# Mutational analysis of an antibody Fv against a Rhizobium curlin associated repeat-containing protein

Target sequence: MSTRTLLFSAAFALVSTAAFAGGNVSVTSQSGNGNVSAIGQVGHGNFAGIGQVGKGNYGQSIQTGRDNISATAQFGKNNQSYTTQAGRDNLSATVQFSHGNYSETTQSGKNNTSVTVQH

Starting Fv: VH: QVQLVESGPALVKPTQTLTLTCSFSGFSLSTSDMIVSWIRQPPGKALEWLALIIAGVIKYYSSSLKTRLTISKDTSKSQVVLTMTNMDPVDTATYYCARGPERTRDSEDDAELWGRGTLVTVSS VL: QPVLTQPPSASGTPGQRVTISCSGSSSNSGLPRLSWYQQVPGTAPKLLIYGYDSRPSGVPDRFSGSKSATSASLAISGLQSEDEADYYCAAIRTSDGLEVVFGGGTKLTVL

Modelled complex:
Amino acid sequence: MSTRTLLFSAAFALVSTAAFAGGNVSVTSQSGNGNVSAIGQVGHGNFAGIGQVGKGNYGQSIQTGRDNISATAQFGKNNQSYTTQAGRDNLSATVQFSHGNYSETTQSGKNNTSVTVQH
Amino acid sequence: QVQLVESGPALVKPTQTLTLTCSFSGFSLSTSDMIVSWIRQPPGKALEWLALIIAGVIKYYSSSLKTRLTISKDTSKSQVVLTMTNMDPVDTATYYCARGPERTRDSEDDAELWGRGTLVTVSS
Amino acid sequence: QPVLTQPPSASGTPGQRVTISCSGSSSNSGLPRLSWYQQVPGTAPKLLIYGYDSRPSGVPDRFSGSKSATSASLAISGLQSEDEADYYCAAIRTSDGLEVVFGGGTKLTVL
């Protein structure tokens, strides 16, 4: 278990509750053991979804701004995904399979699109 | 040279399940990094989005139709498949597939391609 | 079920500038990734504008898009006869999962 996971879990819970009714949406789905997801949203109209199936996967999405979209799917063991979006109308999708994959996506500005697939 | 081609039955009876296939031609690369959508248009009416699939695994559906729809990707055949259960005459429409941007640094300009559409008529 | 409102028709003469509006309902004020499509009768739609104001390669710069709080506008300057078509806005709705919604369309007539 990484120390980053423990620290971010507490911080993200506070950020999520403090995002207010700005029309932000977060959806998490976890199946299996020891999966951790963390979503932080500041602004309006942002969407973050994290789906995890397996063991020990860590997924994190941080969005600052308006109308940003993040979707993450992890299948397998000990996959790590970090998505950061700052700006507006950015779209990120990350899919990780198998074991031990690491993905880090950073988008700044507007109308950026990223799709990442790791096997 | 890249084309999307919808295929499936032109006629379907009420209550039957519609299966549509979106095939990619002129394409020599893996389809693993694509955003593919299905959209329909009843004759003389507006466009209606049905579903999308990202990277073959992340799936979203129209909230009004999601119990009738399944989208999947056959990576071995570079195909995306849509099924729609319990067809009704009101589902008569031209069905389109569309491909969104690829994971490249220039995809935001002109990555969206549409098939020609296939008319599906539902009648008893 | 469109949640985006467009005027059903618009018109102009060659050389004019026309605008087509697209607005969300009061219950869905956010309109992520709003896009504009052109559909010439009998053909598939073509993407003109994505993310409110970004133009894909190959789309003439006389097509432009703009954003306000809960609405968007497509502008066509230097109107030409081949611009006669149906125009649709589309956006992502996140109130019930994630889905794409289209406006009802605007028929543009070039006089």

The site on this curlin associated repeat-containing protein combines a hydrophobic face of strands (including Phe47, Ile69, Ala71, Ala73, Ala93, Val95 and Val115) with polar loops bearing Asp67, Arg88, Asp89, Lys110 and Asn111. The heavy chain (HC) rests on the strands, while the light chain (LC) engages the loops and reaches Phe47 and Ile69.

Binder residues are marked HC or LC, and unmarked residues belong to the target. Numbering is sequential along each chain. All structures and outcomes described here are computed, not measured. Each candidate is built on and compared with the template, the best design so far.

## 1. LC Leu31, Ser54 and Thr94

Together, LC p.Leu31Tyr, p.Ser54Arg and p.Thr94Arg are predicted to destabilize the complex severely, and the template stands. Beforehand, LC Leu31 grazes Asp67 and Asp89, LC Ser54 hydrogen-bonds to Asn111, and LC Thr94 rests against Phe47. The larger replacements may crowd the interface, but the candidate cannot be placed reliably on the target.

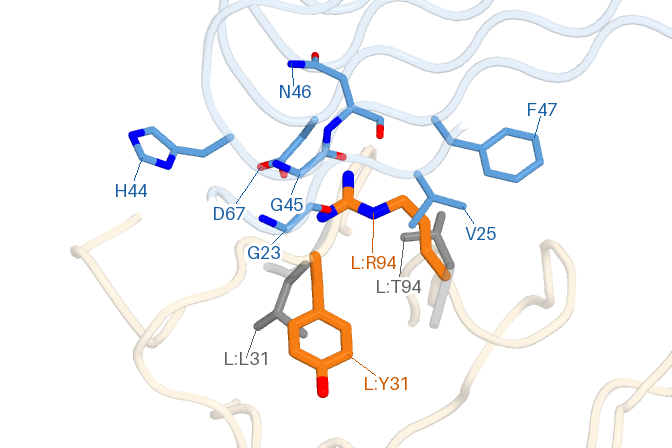
LC p.Thr94Arg and p.Leu31Tyr overlaid on the template complex near Val25, Phe47 and Asp67, with old side chains gray, new ones orange and target residues blue. These views use one predicted model apiece and draw its polar contacts as dashes; the text counts only contacts that most of the models share.

## 2. LC Gly51

With LC p.Gly51Asn, the modelled interface deteriorates sharply, and glycine stays. The backbone of this CDR-L2 residue hydrogen-bonds to Arg88 and Asn111 in the template, whereas the mutant has no dependable binding geometry. So close an approach probably leaves little room for a side chain.

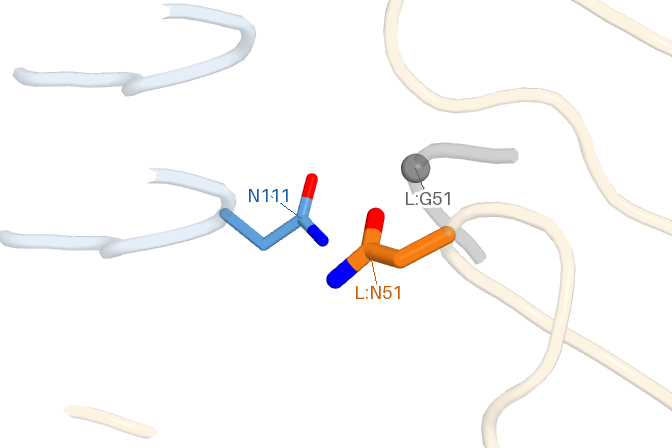
LC p.Gly51Asn beside target Asn111.

## 3. LC Tyr50

LC p.Tyr50Lys scores level with the template and is not adopted. The framework tyrosine lies against Asn111, while lysine hardly reaches it, suggesting that this ring contact contributes little.

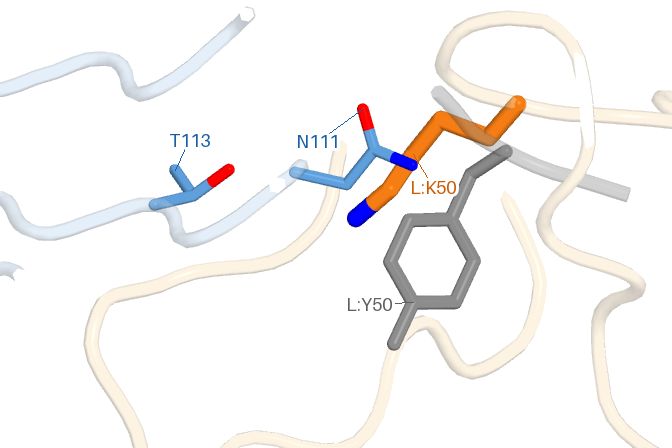
LC p.Tyr50Lys with target Asn111 and Thr113.

## 4. HC Ile58 and Tyr60, LC Arg33

Combining HC p.Ile58Val and p.Tyr60Gln with LC p.Arg33Tyr is expected to reduce affinity greatly, so none is kept. In the template, HC Ile58 covers Ala71, Ala73 and Val95, HC Tyr60 meets Phe47, and LC Arg33 hydrogen-bonds to Asp89 and Thr113. The candidate's contacts are uncertain, and either reduced hydrophobic bulk or the lost charge could be responsible.

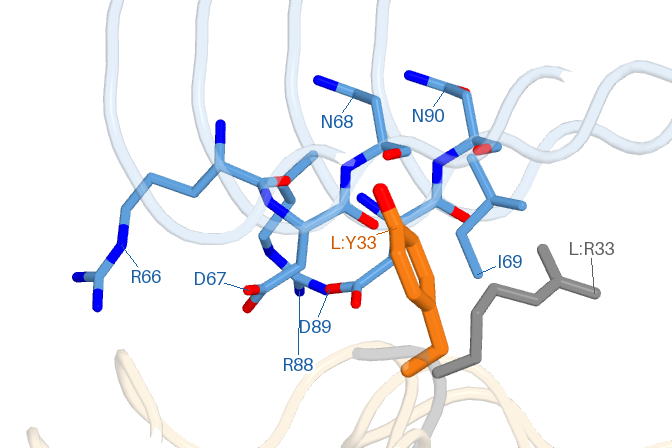
LC p.Arg33Tyr overlaid on the template complex near Asp67, Ile69 and Asp89.

## 5. HC Arg103, LC Arg33 and Tyr52

The candidate bearing HC p.Arg103Asn with LC p.Arg33Glu and p.Tyr52Phe scores far below the template and is discarded. HC Arg103, in CDR-H3, has no persistent target contact, whereas both LC residues adjoin Asp89. Glutamate plausibly repels that aspartate, although no reliable model emerges to show it.

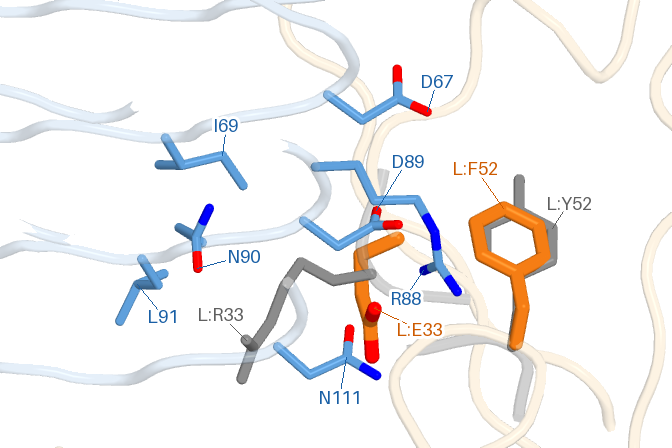
LC p.Arg33Glu and p.Tyr52Phe superimposed on the template complex around Arg88, Asp89 and Asn111.

## 6. HC Ser32

HC p.Ser32Asp is predicted to stabilize the complex and enters the template. Serine at this CDR-H1 position only brushes Val117, whereas aspartate packs against it. LC Arg33 also gains a hydrogen bond to the Asn112 backbone. Since valine offers a carboxylate no polar side-chain partner, the benefit may reflect a closer overall fit.

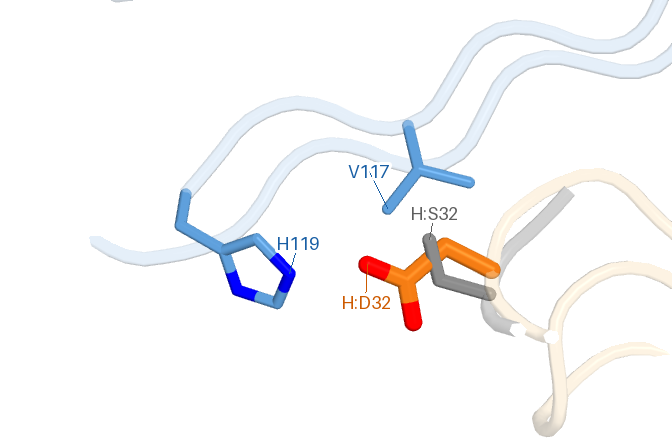
HC p.Ser32Asp near Val117 and His119, with the previous binder overlaid on the new complex.

## 7. LC Arg33

LC p.Arg33Ala is expected to reduce affinity substantially, and arginine is retained. This CDR-L1 arginine hydrogen-bonds to Asp89, Thr113 and the Asn112 backbone while lying against Leu91. With alanine, no convincing complex forms in the model. The isolated mutation suggests that the long, hydrogen-donating side chain anchors the LC.

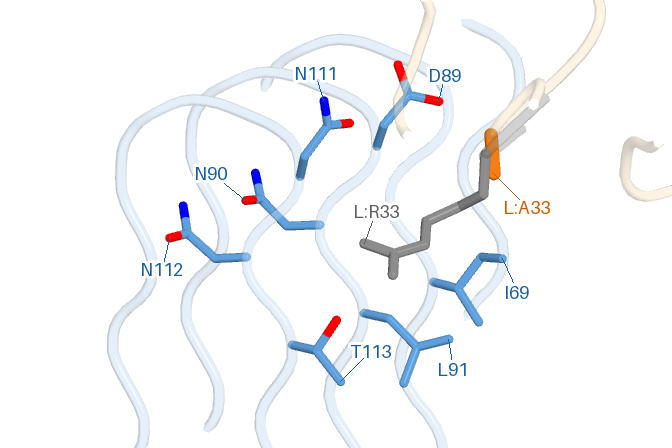
LC p.Arg33Ala overlaid on the template complex among Asp89, Leu91, Asn112 and Thr113.

## 8. HC Ile58, LC Pro32

With HC p.Ile58Met and LC p.Pro32Lys, the modelled interface improves, and both are carried forward. The CDR-H2 methionine keeps contact with Ala71, Ala73 and Val95, gaining Thr72 and losing Phe8. The lysine preserves packing against Asp67 and Ile69 and adds a hydrogen bond to the Gly45 backbone. Flexible hydrophobic packing and a positive charge near Asp67 could each help, but their contributions are not separated.

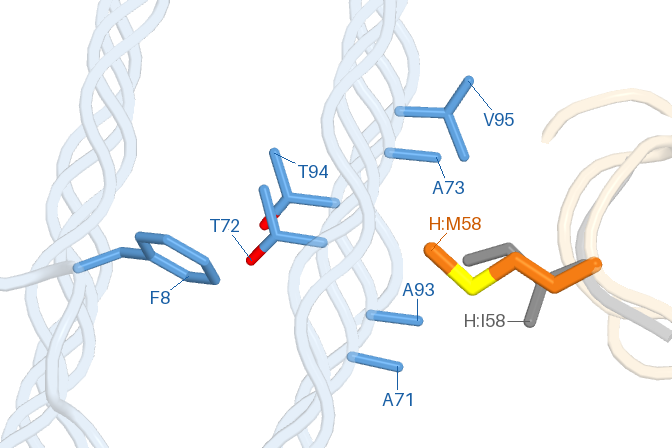
HC p.Ile58Met with target Phe8, Ala71, Thr72, Ala73 and Val95.

## 9. LC Tyr52, Asp53 and Asp96

LC p.Tyr52Ile, p.Asp53Pro and p.Asp96Tyr are jointly predicted to destabilize the complex markedly, leaving the template unchanged. LC Ile52 trades packing against Asp89 for backbone hydrogen bonds to Arg88 and Asn111, and LC Tyr96 loses already faint contacts. Proline removes the salt bridges from LC Asp53 to Arg88 and Lys110, a likely source of the penalty. Hydrogen bonds from HC Asp32 to His119 and LC Ser54 to Asn111 also disappear.

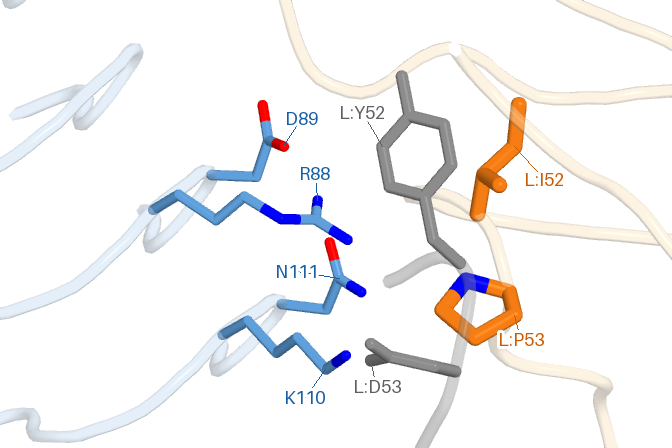
LC p.Asp53Pro and p.Tyr52Ile beside Arg88, Asp89, Lys110 and Asn111.

## 10. LC Arg33

LC p.Arg33His scores far below the template and is set aside. Histidine hydrogen-bonds to the Asp67 and Asp89 backbones and touches Ile69, Asn90 and Leu91, but lacks arginine's bonds to Asn112 and Thr113. Nearby contacts apparently cannot replace arginine's reach and charge.

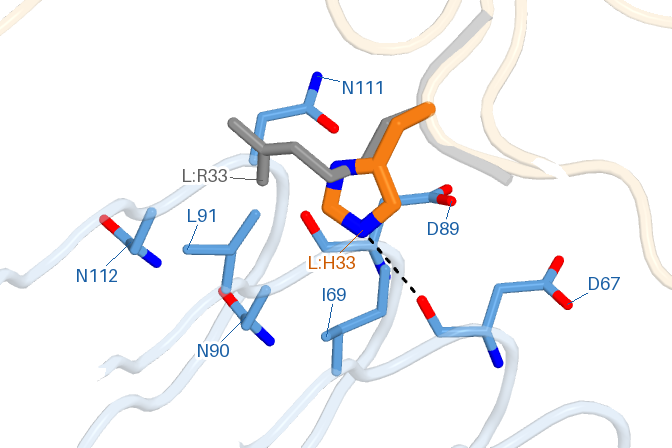
LC p.Arg33His among Asp67, Asp89, Leu91 and Asn112.

## 11. LC Asp96

Alone, LC p.Asp96Tyr leaves predicted affinity essentially unchanged and is not retained. Either side chain at this CDR-L3 position merely skims Val27 and Phe47. The loss in candidate 9 therefore probably arises from its CDR-L2 mutations.

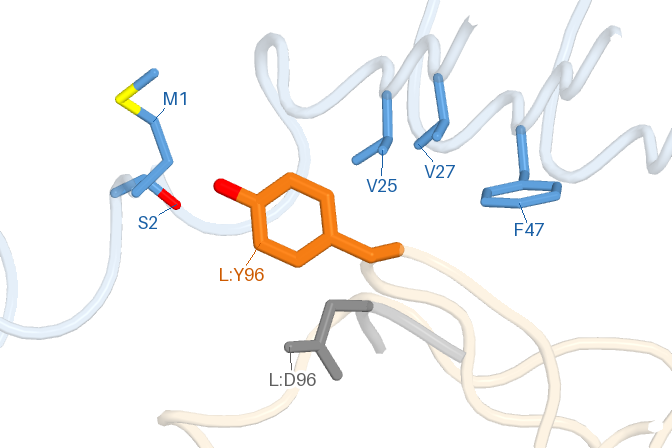
LC p.Asp96Tyr near Val25, Val27 and Phe47.

## 12. HC Met34, LC Gly51 and Tyr52

When HC p.Met34Gly accompanies LC p.Gly51Ser and p.Tyr52His, the modelled interface deteriorates greatly, and the template holds. HC residue 34 remains marginal to Val115. LC His52 adds a hydrogen bond to Asp89, while LC Ser51 keeps the backbone bond to Asn111 but loses that to Arg88. LC Arg33 also releases Asn112, and LC Tyr50 leaves Asn111. This fits a preference for LC Gly51, although serine is not tested alone.

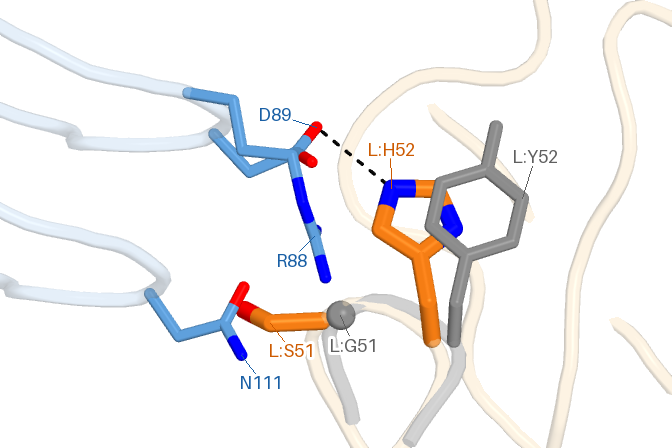
LC p.Gly51Ser and p.Tyr52His near Arg88, Asp89 and Asn111, with the template overlaid on the new complex.

## 13. HC Asp33, LC Arg33

The pair HC p.Asp33Leu and LC p.Arg33Gln is expected to reduce affinity and is dropped. Leucine packs against Val117, which aspartate scarcely meets. Glutamine hydrogen-bonds to the backbones of Asp67, Asp89 and Asn90 but, like histidine, misses Asn112 and Thr113. The penalty is milder than with histidine, which could reflect either mutation.

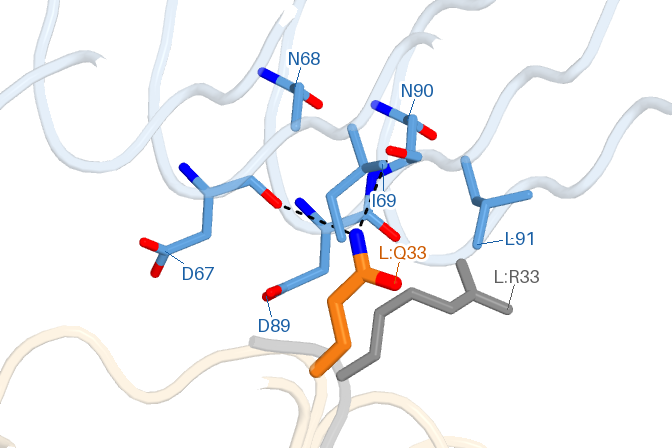
LC p.Arg33Gln near Asp67, Asp89 and Asn90, with the template overlaid on the new complex.

## 14. HC Asp33, LC Gly97 and Leu98

HC p.Asp33Glu with LC p.Gly97Ser and p.Leu98Ile scores above the template and replaces it. HC Glu33 and LC Ser97 remain peripheral, near Val115 and Phe47 respectively. Whereas LC Leu98 only grazes Ile69, isoleucine settles against Phe47. This hydrophobic contact is a plausible explanation, although no mutation can be credited individually.

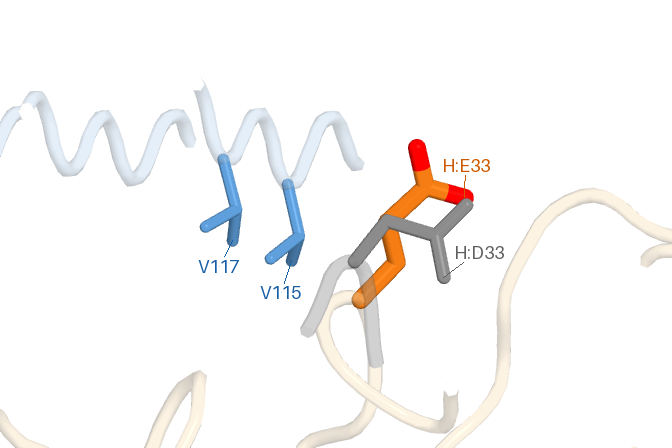
HC p.Asp33Glu with target Val115 and Val117.

## 15. HC Met58, LC Lys32 and Ile98

Introducing HC p.Met58Val with LC p.Lys32Asn and p.Ile98Asn is predicted to destabilize the complex strongly, so the template is kept. Beforehand, HC Met58 spans Ala71 to Ala73 and Val95, LC Lys32 bonds to Gly45, and LC Ile98 meets Phe47. Shorter or more polar replacements may forfeit these contacts, but the candidate's placement is too uncertain to tell.

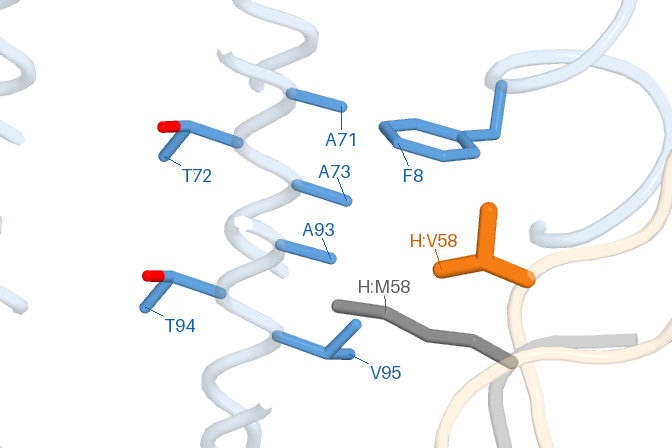
HC p.Met58Val beside Ala71, Thr72, Ala73 and Val95.

## 16. HC Ala55, LC Asp96

With HC p.Ala55Gly and LC p.Asp96Tyr, the modelled interface neither improves nor deteriorates appreciably, and neither is adopted. Glycine loosens the CDR-H2 contact with Val95, while tyrosine again only skims Val27 and Phe47. The alanine methyl group appears dispensable.

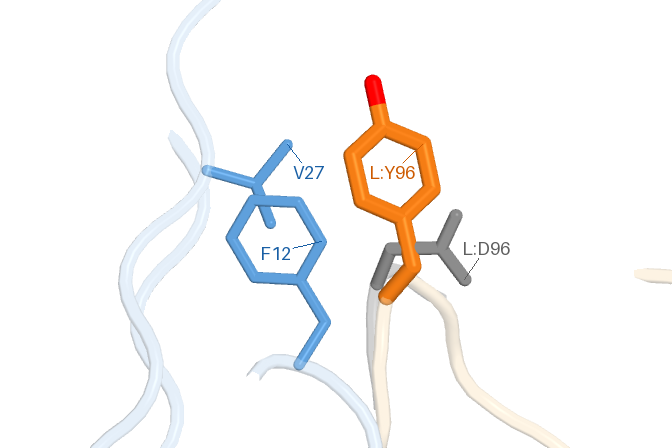
LC p.Asp96Tyr with target Phe12 and Val27.

## The resulting design and the target's preferences

Candidate 14 is the best overall, carrying HC p.Ser32Asp, p.Asp33Glu and p.Ile58Met with LC p.Pro32Lys, p.Gly97Ser and p.Leu98Ile. It scores far above the starting Fv, and its interface is predicted with moderate confidence.

Final Fv: VH: QVQLVESGPALVKPTQTLTLTCSFSGFSLSTDEMIVSWIRQPPGKALEWLALIIAGVMKYYSSSLKTRLTISKDTSKSQVVLTMTNMDPVDTATYYCARGPERTRDSEDDAELWGRGTLVTVSS VL: QPVLTQPPSASGTPGQRVTISCSGSSSNSGLKRLSWYQQVPGTAPKLLIYGYDSRPSGVPDRFSGSKSATSASLAISGLQSEDEADYYCAAIRTSDSIEVVFGGGTKLTVL

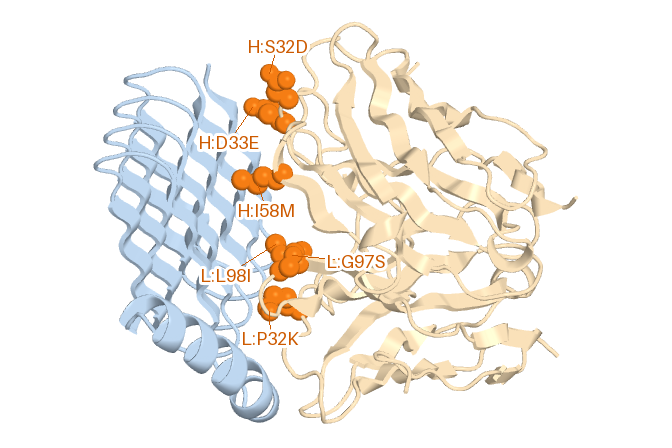
The final complex, with the target pale blue, the binder pale orange and side chains that differ from the start as orange spheres.

At the polar loops, the predictions most clearly favor LC Arg33, reaching Asp89, Asn112 and Thr113, and LC Gly51, whose backbone approaches Arg88 and Asn111. Grouped mutations also support an acidic LC residue 53 facing Arg88 and Lys110, and a lysine at LC position 32 near Gly45 and Asp67.

On the strands, they favor aspartate at HC position 32 beside Val117 and, again from grouped mutations, substantial hydrophobic side chains: HC Met58 over Ala71, Ala73 and Val95, and LC Ile98 against Phe47. LC positions 50 and 96 and HC position 55 tolerate the replacements tried. The changes to avoid are shortening LC Arg33 or removing its charge, enlarging LC Gly51 and, less certainly, placing proline at LC position 53 or trading the hydrophobic contacts at HC position 58 and LC position 98 for smaller or polar side chains.